The starting design is an antibody Fv directed at an HMA domain-containing protein from Bacillota. Residues are numbered sequentially along each chain.

Target: MADLVATSLKVYGMRDAAAAQRAYDALRQIDGVQQISMNVTLRRINVTHTPRRGITQELVAALRSLGFYAQQKG

Starting design: VH: QVQLRESGPGLVKPSQTLSLTCTVSGDSITSEDYPWNWIRQRPGRGLEWIGYISYSGIAFYNPSLRSRIAISLETAKNQLSLRLSSVSAADTAIYYCARSDVIEDSGPIYLTTGFWGQGTLVTVSS VL: DIQMTQSPSSLSASVGDRVTITCRASHNIFGDLNWYQQKPGKAPKLLIYAASRLQSGVPSRFSGSGSRTDFTLTISSLQPEDFAAYYCQQNMFGDHTFGQGTRLEIK

The predicted pose of the binder on its target:
Amino acid sequence: MADLVATSLKVYGMRDAAAAQRAYDALRQIDGVQQISMNVTLRRINVTHTPRRGITQELVAALRSLGFYAQQKG
Amino acid sequence: QVQLRESGPGLVKPSQTLSLTCTVSGDSITSEDYPWNWIRQRPGRGLEWIGYISYSGIAFYNPSLRSRIAISLETAKNQLSLRLSSVSAADTAIYYCARSDVIEDSGPIYLTTGFWGQGTLVTVSS
Amino acid sequence: DIQMTQSPSSLSASVGDRVTITCRASHNIFGDLNWYQQKPGKAPKLLIYAASRLQSGVPSRFSGSGSRTDFTLTISSLQPEDFAAYYCQQNMFGDHTFGQGTRLEIK
């Protein structure tokens, strides 16, 4: 079984329920994503995923394509 | 042990501005970027979230009250405040201040509101 | 706006009963749902966070379940001190919306 890892993202521009739903729907489609946790108040999205190469960049790119600014939290 | 205590007038006349202060002790309001909340409860009614502010300046207000609300932090006094303008009898309530906390459980993040003041009654009456 | 709808709004029950209170969110809040107990004249007390996680010091007869939009608080065997008001709250989104509350009264 592949181990799962978590990527924590700080996300700007995600301000309401509709925006959060769009982010969820986009991230859920990325191959290897297993669980998504988010909190709009904290501007945070945590994604549990397989350690597939490039997946973090795909997560960020998906969010940026929706008009959000996303950074991997440090 | 963080503790919160609300203070302010018990009686406010209609059309005036309701002003409340929440004094925080046991921790600094700048120690972490906590959401600091105001919540009220009208007589015989449920809890109504008014809004919050954090030290970094993130603020949200209840849309139904937004045009009348101002929430601020006074860091030098370790206090937060609420101003609610143009009050009416509908604003009679017990007002609470409260602190939210972040809980992280191996990936998921959650927000709780576990620290509450005792509440202060404000009556709006002629 | 996130709407949180609790049911029932009031409930009469006897000591020893199993009690169930439900909360429905108008939008997917995943598992970011808290339950509070409030006794007359007191500030609310956190019972359950993250839909199902019991806060420290809360009796094990309290439990929570649900995800996404539909959530349940259960008291497995009602005790005299459990007669109170109960509120759900989402705080995933910026508006930290409470449900309307459920008054649990002695029958």

The Fv sits around the target's strand and short helix from S37 to N46. Heavy CDR3 reaches the strands and target L42, heavy CDR2 meets target R15, T41 and R43, and the light chain covers target M38 to T41 and the helix bearing A17, A20 and Y24. All structures and binding effects here are computed from modelled interfaces, not measured. Each new design is built on the best design so far and compared with it.

The first design combines heavy L111Y with light H96W, and predicted affinity decreases. Heavy L111 lies against target T41 and L42, while light H96 hydrogen bonds to T41. The variant cannot be placed reliably. Bulkier rings may crowd this shared patch, but their effects cannot be separated, and neither swap is kept.

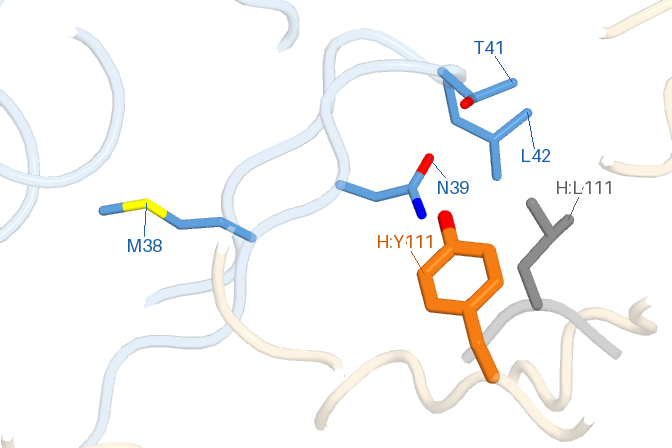
Heavy L111Y near target M38, N39, T41 and L42, with the old side chain gray, the new one orange and target residues blue. Only one of the repeated predictions is pictured each time, with dashes for its possible hydrogen bonds; the description keeps to bonds found in a majority of the models.

Heavy E104L is expected to reduce affinity. This CDR3 glutamate forms a salt bridge with target R44, which a neutral leucine cannot make. The model finds no dependable binding arrangement, so the lost charge pairing is only the likely cause. Glutamate stays.

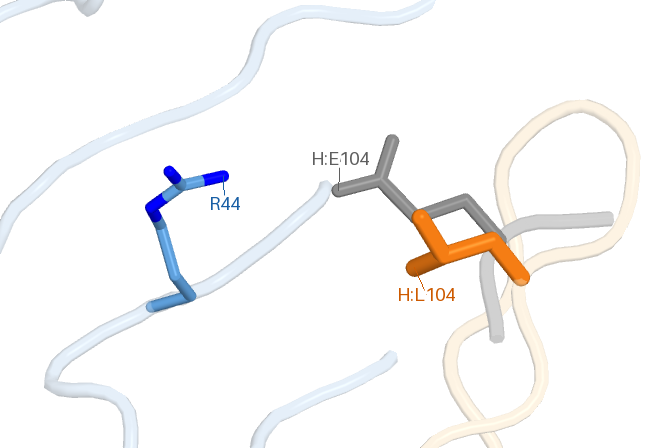
Heavy E104L beside target R44.

With heavy G107L and light F93W together, predicted affinity decreases. The backbone of heavy G107 hydrogen bonds to target N46, and light F93 rests on target A17 and A20. Both swaps add bulk at the interface, but the variant's position is uncertain and neither can be singled out. Both are dropped.

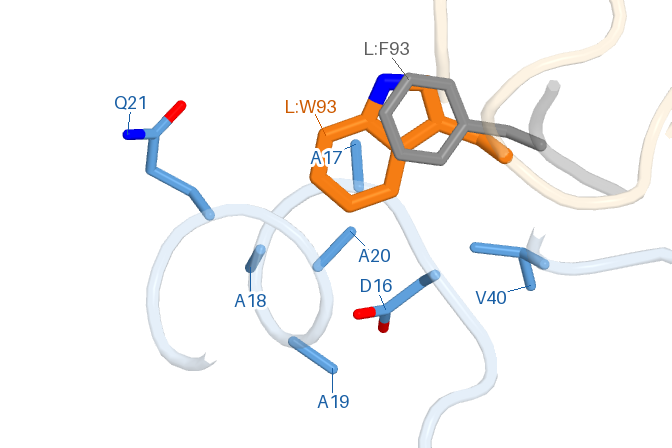
Light F93W, laid onto the earlier design's pose, near target D16 to Q21 and V40.

Light H27Y, in CDR1, is expected to reduce affinity and is not retained. The histidine has no consistent target contact at this stage, and the tyrosine variant has no reliable placement, so the contacts do not explain the result.

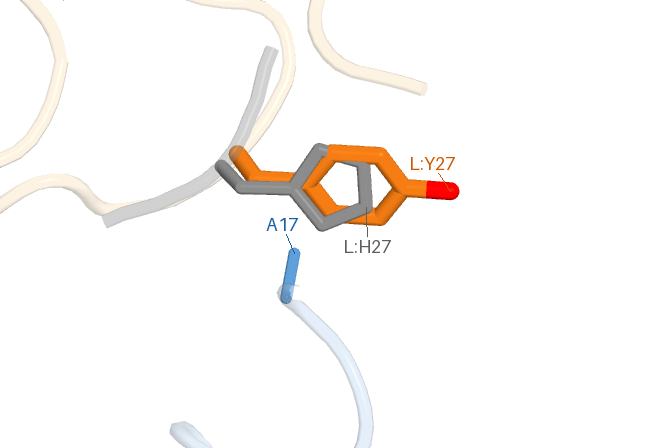
Light H27Y, laid onto the earlier design's pose, near target A17.

Predicted affinity increases greatly with heavy I58Q. The CDR2 isoleucine leans on target R43, whereas glutamine only grazes T41 and R43. Elsewhere, heavy I109 gains contact with target L42, and heavy Y52 loses its hydrogen bond to target T41. A polar amide may suit these polar neighbours better than a hydrocarbon, although the contacts hardly account for so large an effect. This becomes the best design so far.

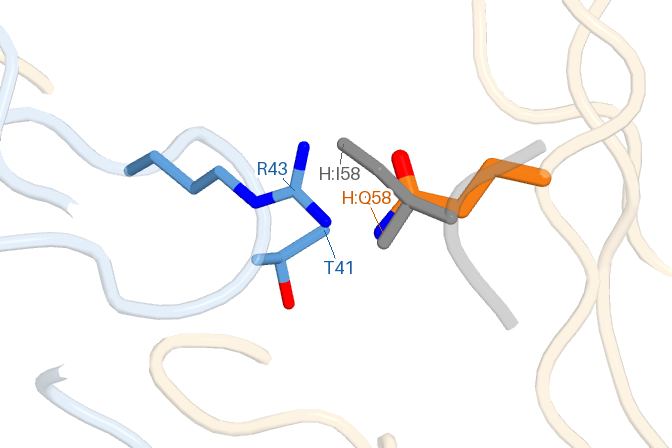
Heavy I58Q beside target T41 and R43.

Pairing heavy F60N with light R53K is expected to enhance affinity greatly. Heavy F60 no longer holds its starting contact with target R15, and neither CDR2 position touches the target consistently before or after the swaps. Heavy L111 gains contact with target N39, while light D32 loses a hydrogen bond to it. The benefit may be indirect and cannot be assigned to either swap. Both are carried forward.

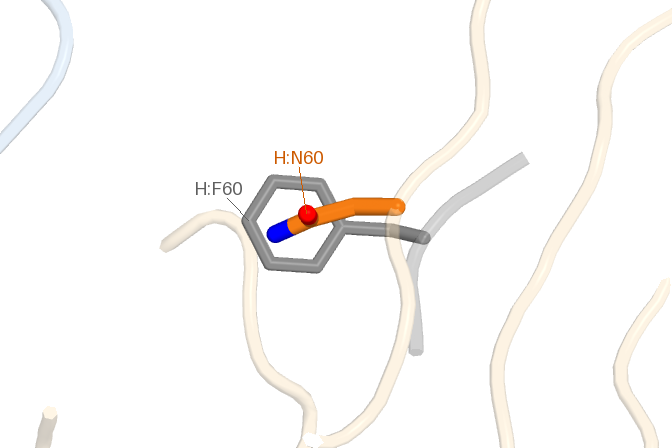
Heavy F60N, with no target residue close enough to be drawn.

Light F30Y leaves predicted affinity about the same. The CDR1 phenylalanine lies against target Q21, Y24 and M38. Tyrosine keeps the latter two contacts and hydrogen bonds to Q21, but light N28 loses its own bond to that residue. Contacts of light H27 with target A17 and light F93 with target V40 also disappear. Gains and losses seem to cancel, and phenylalanine remains.

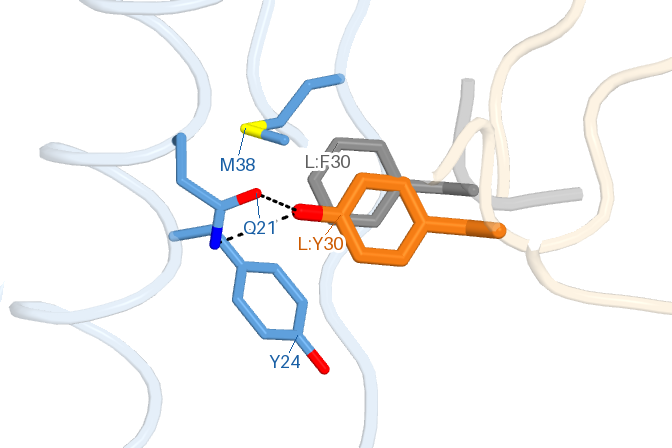
Light F30Y among target Q21, Y24 and M38.

For heavy L111S, predicted affinity decreases sharply. Leucine here fits against target N39, T41 and L42, and the serine variant cannot be positioned with confidence. A short, polar side chain probably removes the nonpolar cover that L42 favors. Leucine is retained.

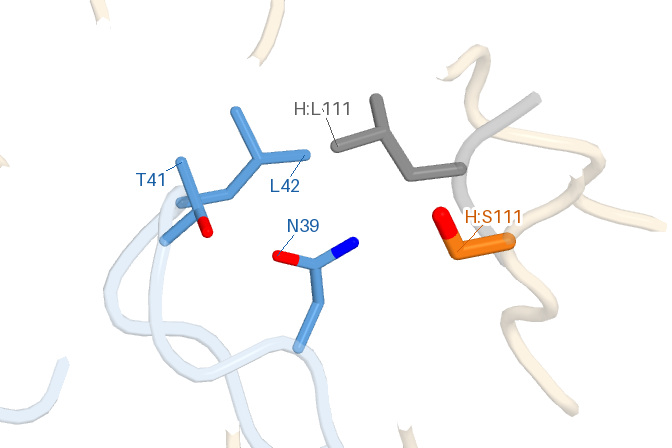
Heavy L111S near target N39, T41 and L42.

Heavy Y52H together with heavy I109V is expected to reduce affinity substantially. Heavy Y52 contacts target T41, while heavy I109 nestles against target L42, R44 and N46 and bonds through its backbone to S37. Both replacements are smaller and could loosen the fit, but the binding arrangement is unresolved and either swap may be responsible. Neither is adopted.

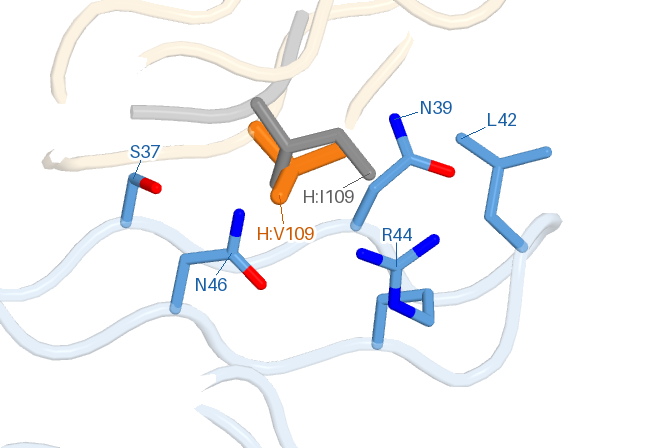
Heavy I109V, laid onto the earlier design's pose, near target S37, N39, L42, R44 and N46.

Heavy G107A decreases predicted affinity. Alanine preserves the backbone hydrogen bond to target N46, yet light H27, N28 and F30 lose their links to target A17, Q21 and M38, respectively. Even a methyl group may alter the heavy loop enough to shift the light chain's seating. The swap is discarded.

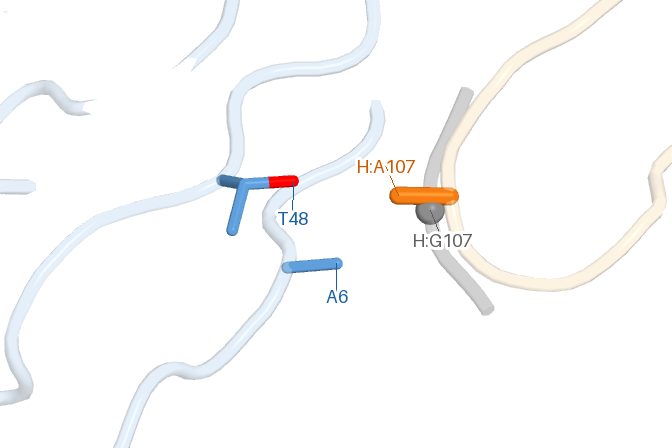
Heavy G107A near target A6 and T48.

At the same position, heavy G107H is expected to reduce affinity greatly. Histidine keeps the backbone bond to target N46 and adds contact with A6. However, light N28 and F30 again lose target Q21 and M38, and light F93 loses target D16. The pattern suggests that the loop benefits from glycine's small size or backbone freedom, so glycine stays.

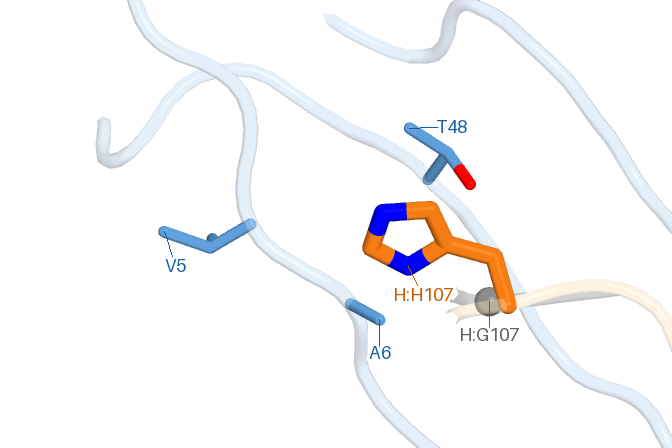
Heavy G107H near target V5, A6 and T48.

With light D32N, predicted affinity increases. The CDR1 aspartate only brushes target M38, whereas asparagine hydrogen bonds to the M38 backbone and both touches and bonds to N39. Its amide can donate hydrogen bonds, which a charged aspartate cannot, and this plausibly explains the gain.

Heavy E104 and light N91 also gain bonds to target S8 and N39, respectively. Light F30 takes over contact with target A20 from light F93, and heavy L111 loses target N39 and T41. This is now the best design so far.

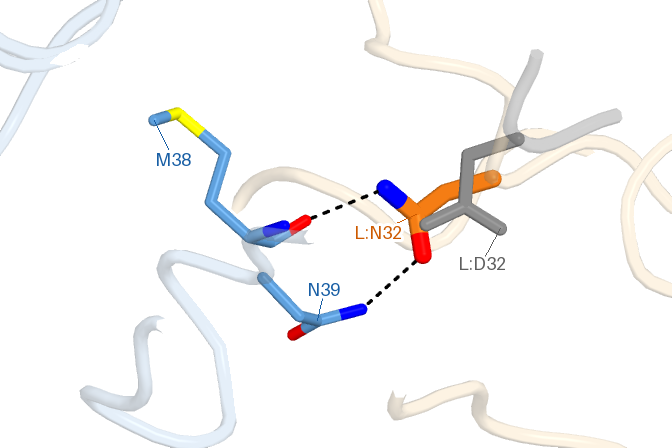
Light D32N beside target M38 and N39.

The combination of light F30Q and light M92F is expected to reduce affinity markedly. Glutamine trades the ring's contacts with target A20, Q21, Y24 and M38 for a hydrogen bond to the I36 backbone. At light 92, phenylalanine still touches target M38 but loses methionine's contact with N39 and the backbone bonds to V40 and T41. Heavy E104 and I109 also lose contacts. Either swap could drive the decline, and both are left out.

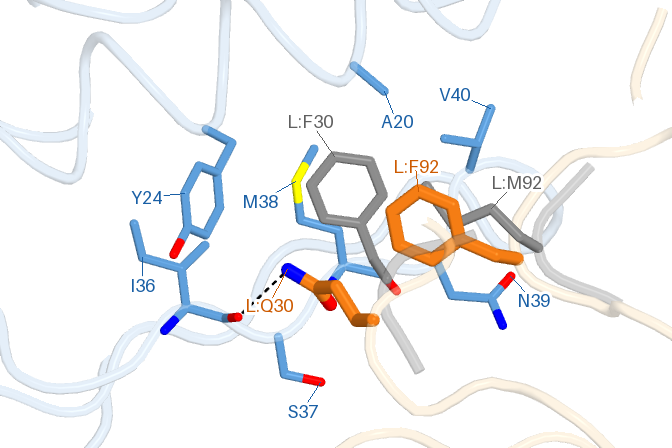
Light M92F and light F30Q near target A20, Y24 and I36 to V40.

Predicted affinity decreases with heavy L111T. Leucine rests against target L42, while threonine scarcely reaches L42 or N39. Heavy I109 and light G94 gain contacts, but hydrogen bonds from heavy E104 to target S8 and from light N32 and N91 to target N39 are lost. Like serine, threonine appears too short and polar for this site, and leucine is kept.

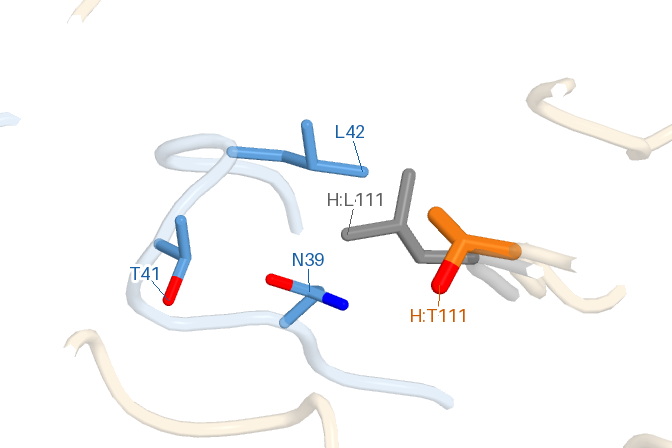
Heavy L111T near target N39, T41 and L42.

Light F30Y, now in the presence of light N32, produces no clear change in predicted affinity. Tyrosine retains target Y24 and M38, gives up A20, and again bonds to Q21 as light N28 loses that bond. The hydroxyl seems to replace an interaction instead of adding one, and the swap is not kept.

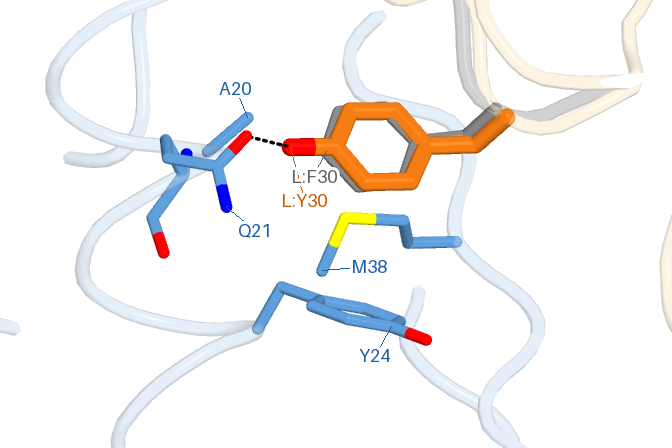
Light F30Y among target A20, Q21, Y24 and M38.

When heavy Y52F accompanies light N91K, predicted affinity is essentially unchanged. Phenylalanine meets target T41 as tyrosine does, suggesting that the ring supplies this contact. Lysine keeps the backbone bond to target N39 but loses the side-chain bond to it and the backbone bond to T41. Heavy L111 regains target T41, while heavy E104 loses target S8. The swaps could offset each other, and neither is carried forward.

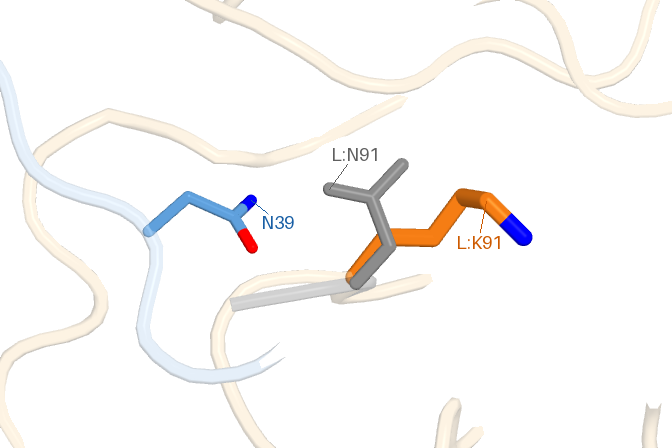
Light N91K beside target N39.

Light F93M is expected to have little effect on affinity. Methionine covers target D16, A17 and V40 as phenylalanine does, although the backbone bond to T41 is lost and light M92 slips away from target M38 and N39. A flexible nonpolar side chain apparently serves about as well as the ring. Phenylalanine stays.

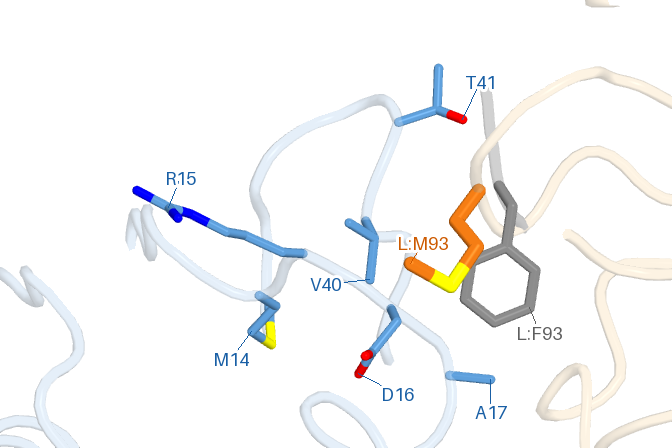
Light F93M near target M14 to A17, V40 and T41.

The best design overall carries heavy I58Q, heavy F60N, light R53K and light D32N. Its predicted affinity is far higher than that of the starting design, and its interface is modelled with confidence. In this model, heavy Q58 hydrogen bonds to the backbone of target T41.

Final design: VH: QVQLRESGPGLVKPSQTLSLTCTVSGDSITSEDYPWNWIRQRPGRGLEWIGYISYSGQANYNPSLRSRIAISLETAKNQLSLRLSSVSAADTAIYYCARSDVIEDSGPIYLTTGFWGQGTLVTVSS VL: DIQMTQSPSSLSASVGDRVTITCRASHNIFGNLNWYQQKPGKAPKLLIYAASKLQSGVPSRFSGSGSRTDFTLTISSLQPEDFAAYYCQQNMFGDHTFGQGTRLEIK

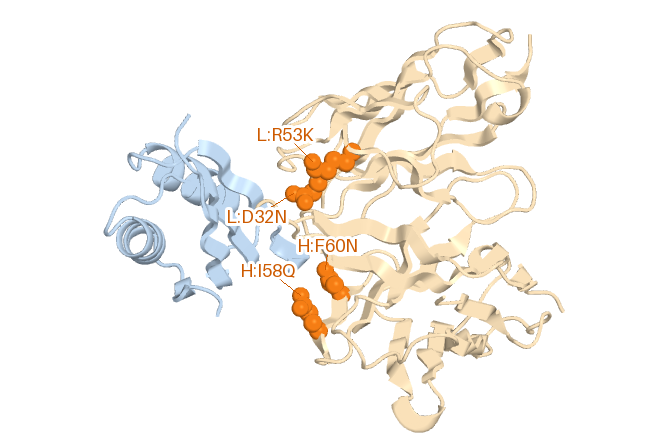
The whole final complex, with the target pale blue, the binder pale orange and side chains that differ from the start as orange spheres.

For this target, the predictions favor hydrogen bonding along M38 to T41, flanked by nonpolar contacts. Neutral amides suit light 32 and heavy 58, and the backbone of light 91 to 93 supplies further bonds. In heavy CDR3, the preferred residues are glutamate at 104 opposite target R44, glycine at 107 beside target N46, and leucine at 111 against target L42. Heavy I109 and light M92 make extensive contacts and seem worth preserving, though each is changed only in a pair. Heavy N60 and light K53 are favored together, for reasons the contacts do not reveal.

Against the target helix, the predictions accept phenylalanine or tyrosine at light 30 and phenylalanine or methionine at light 93. They disfavor replacing heavy E104 with leucine, adding a side chain at heavy 107, placing small polar residues at heavy 111, putting tyrosine at light 27, and enlarging heavy 111 and light 96 together. A new contact is not necessarily a predicted gain when contacts elsewhere are lost with it.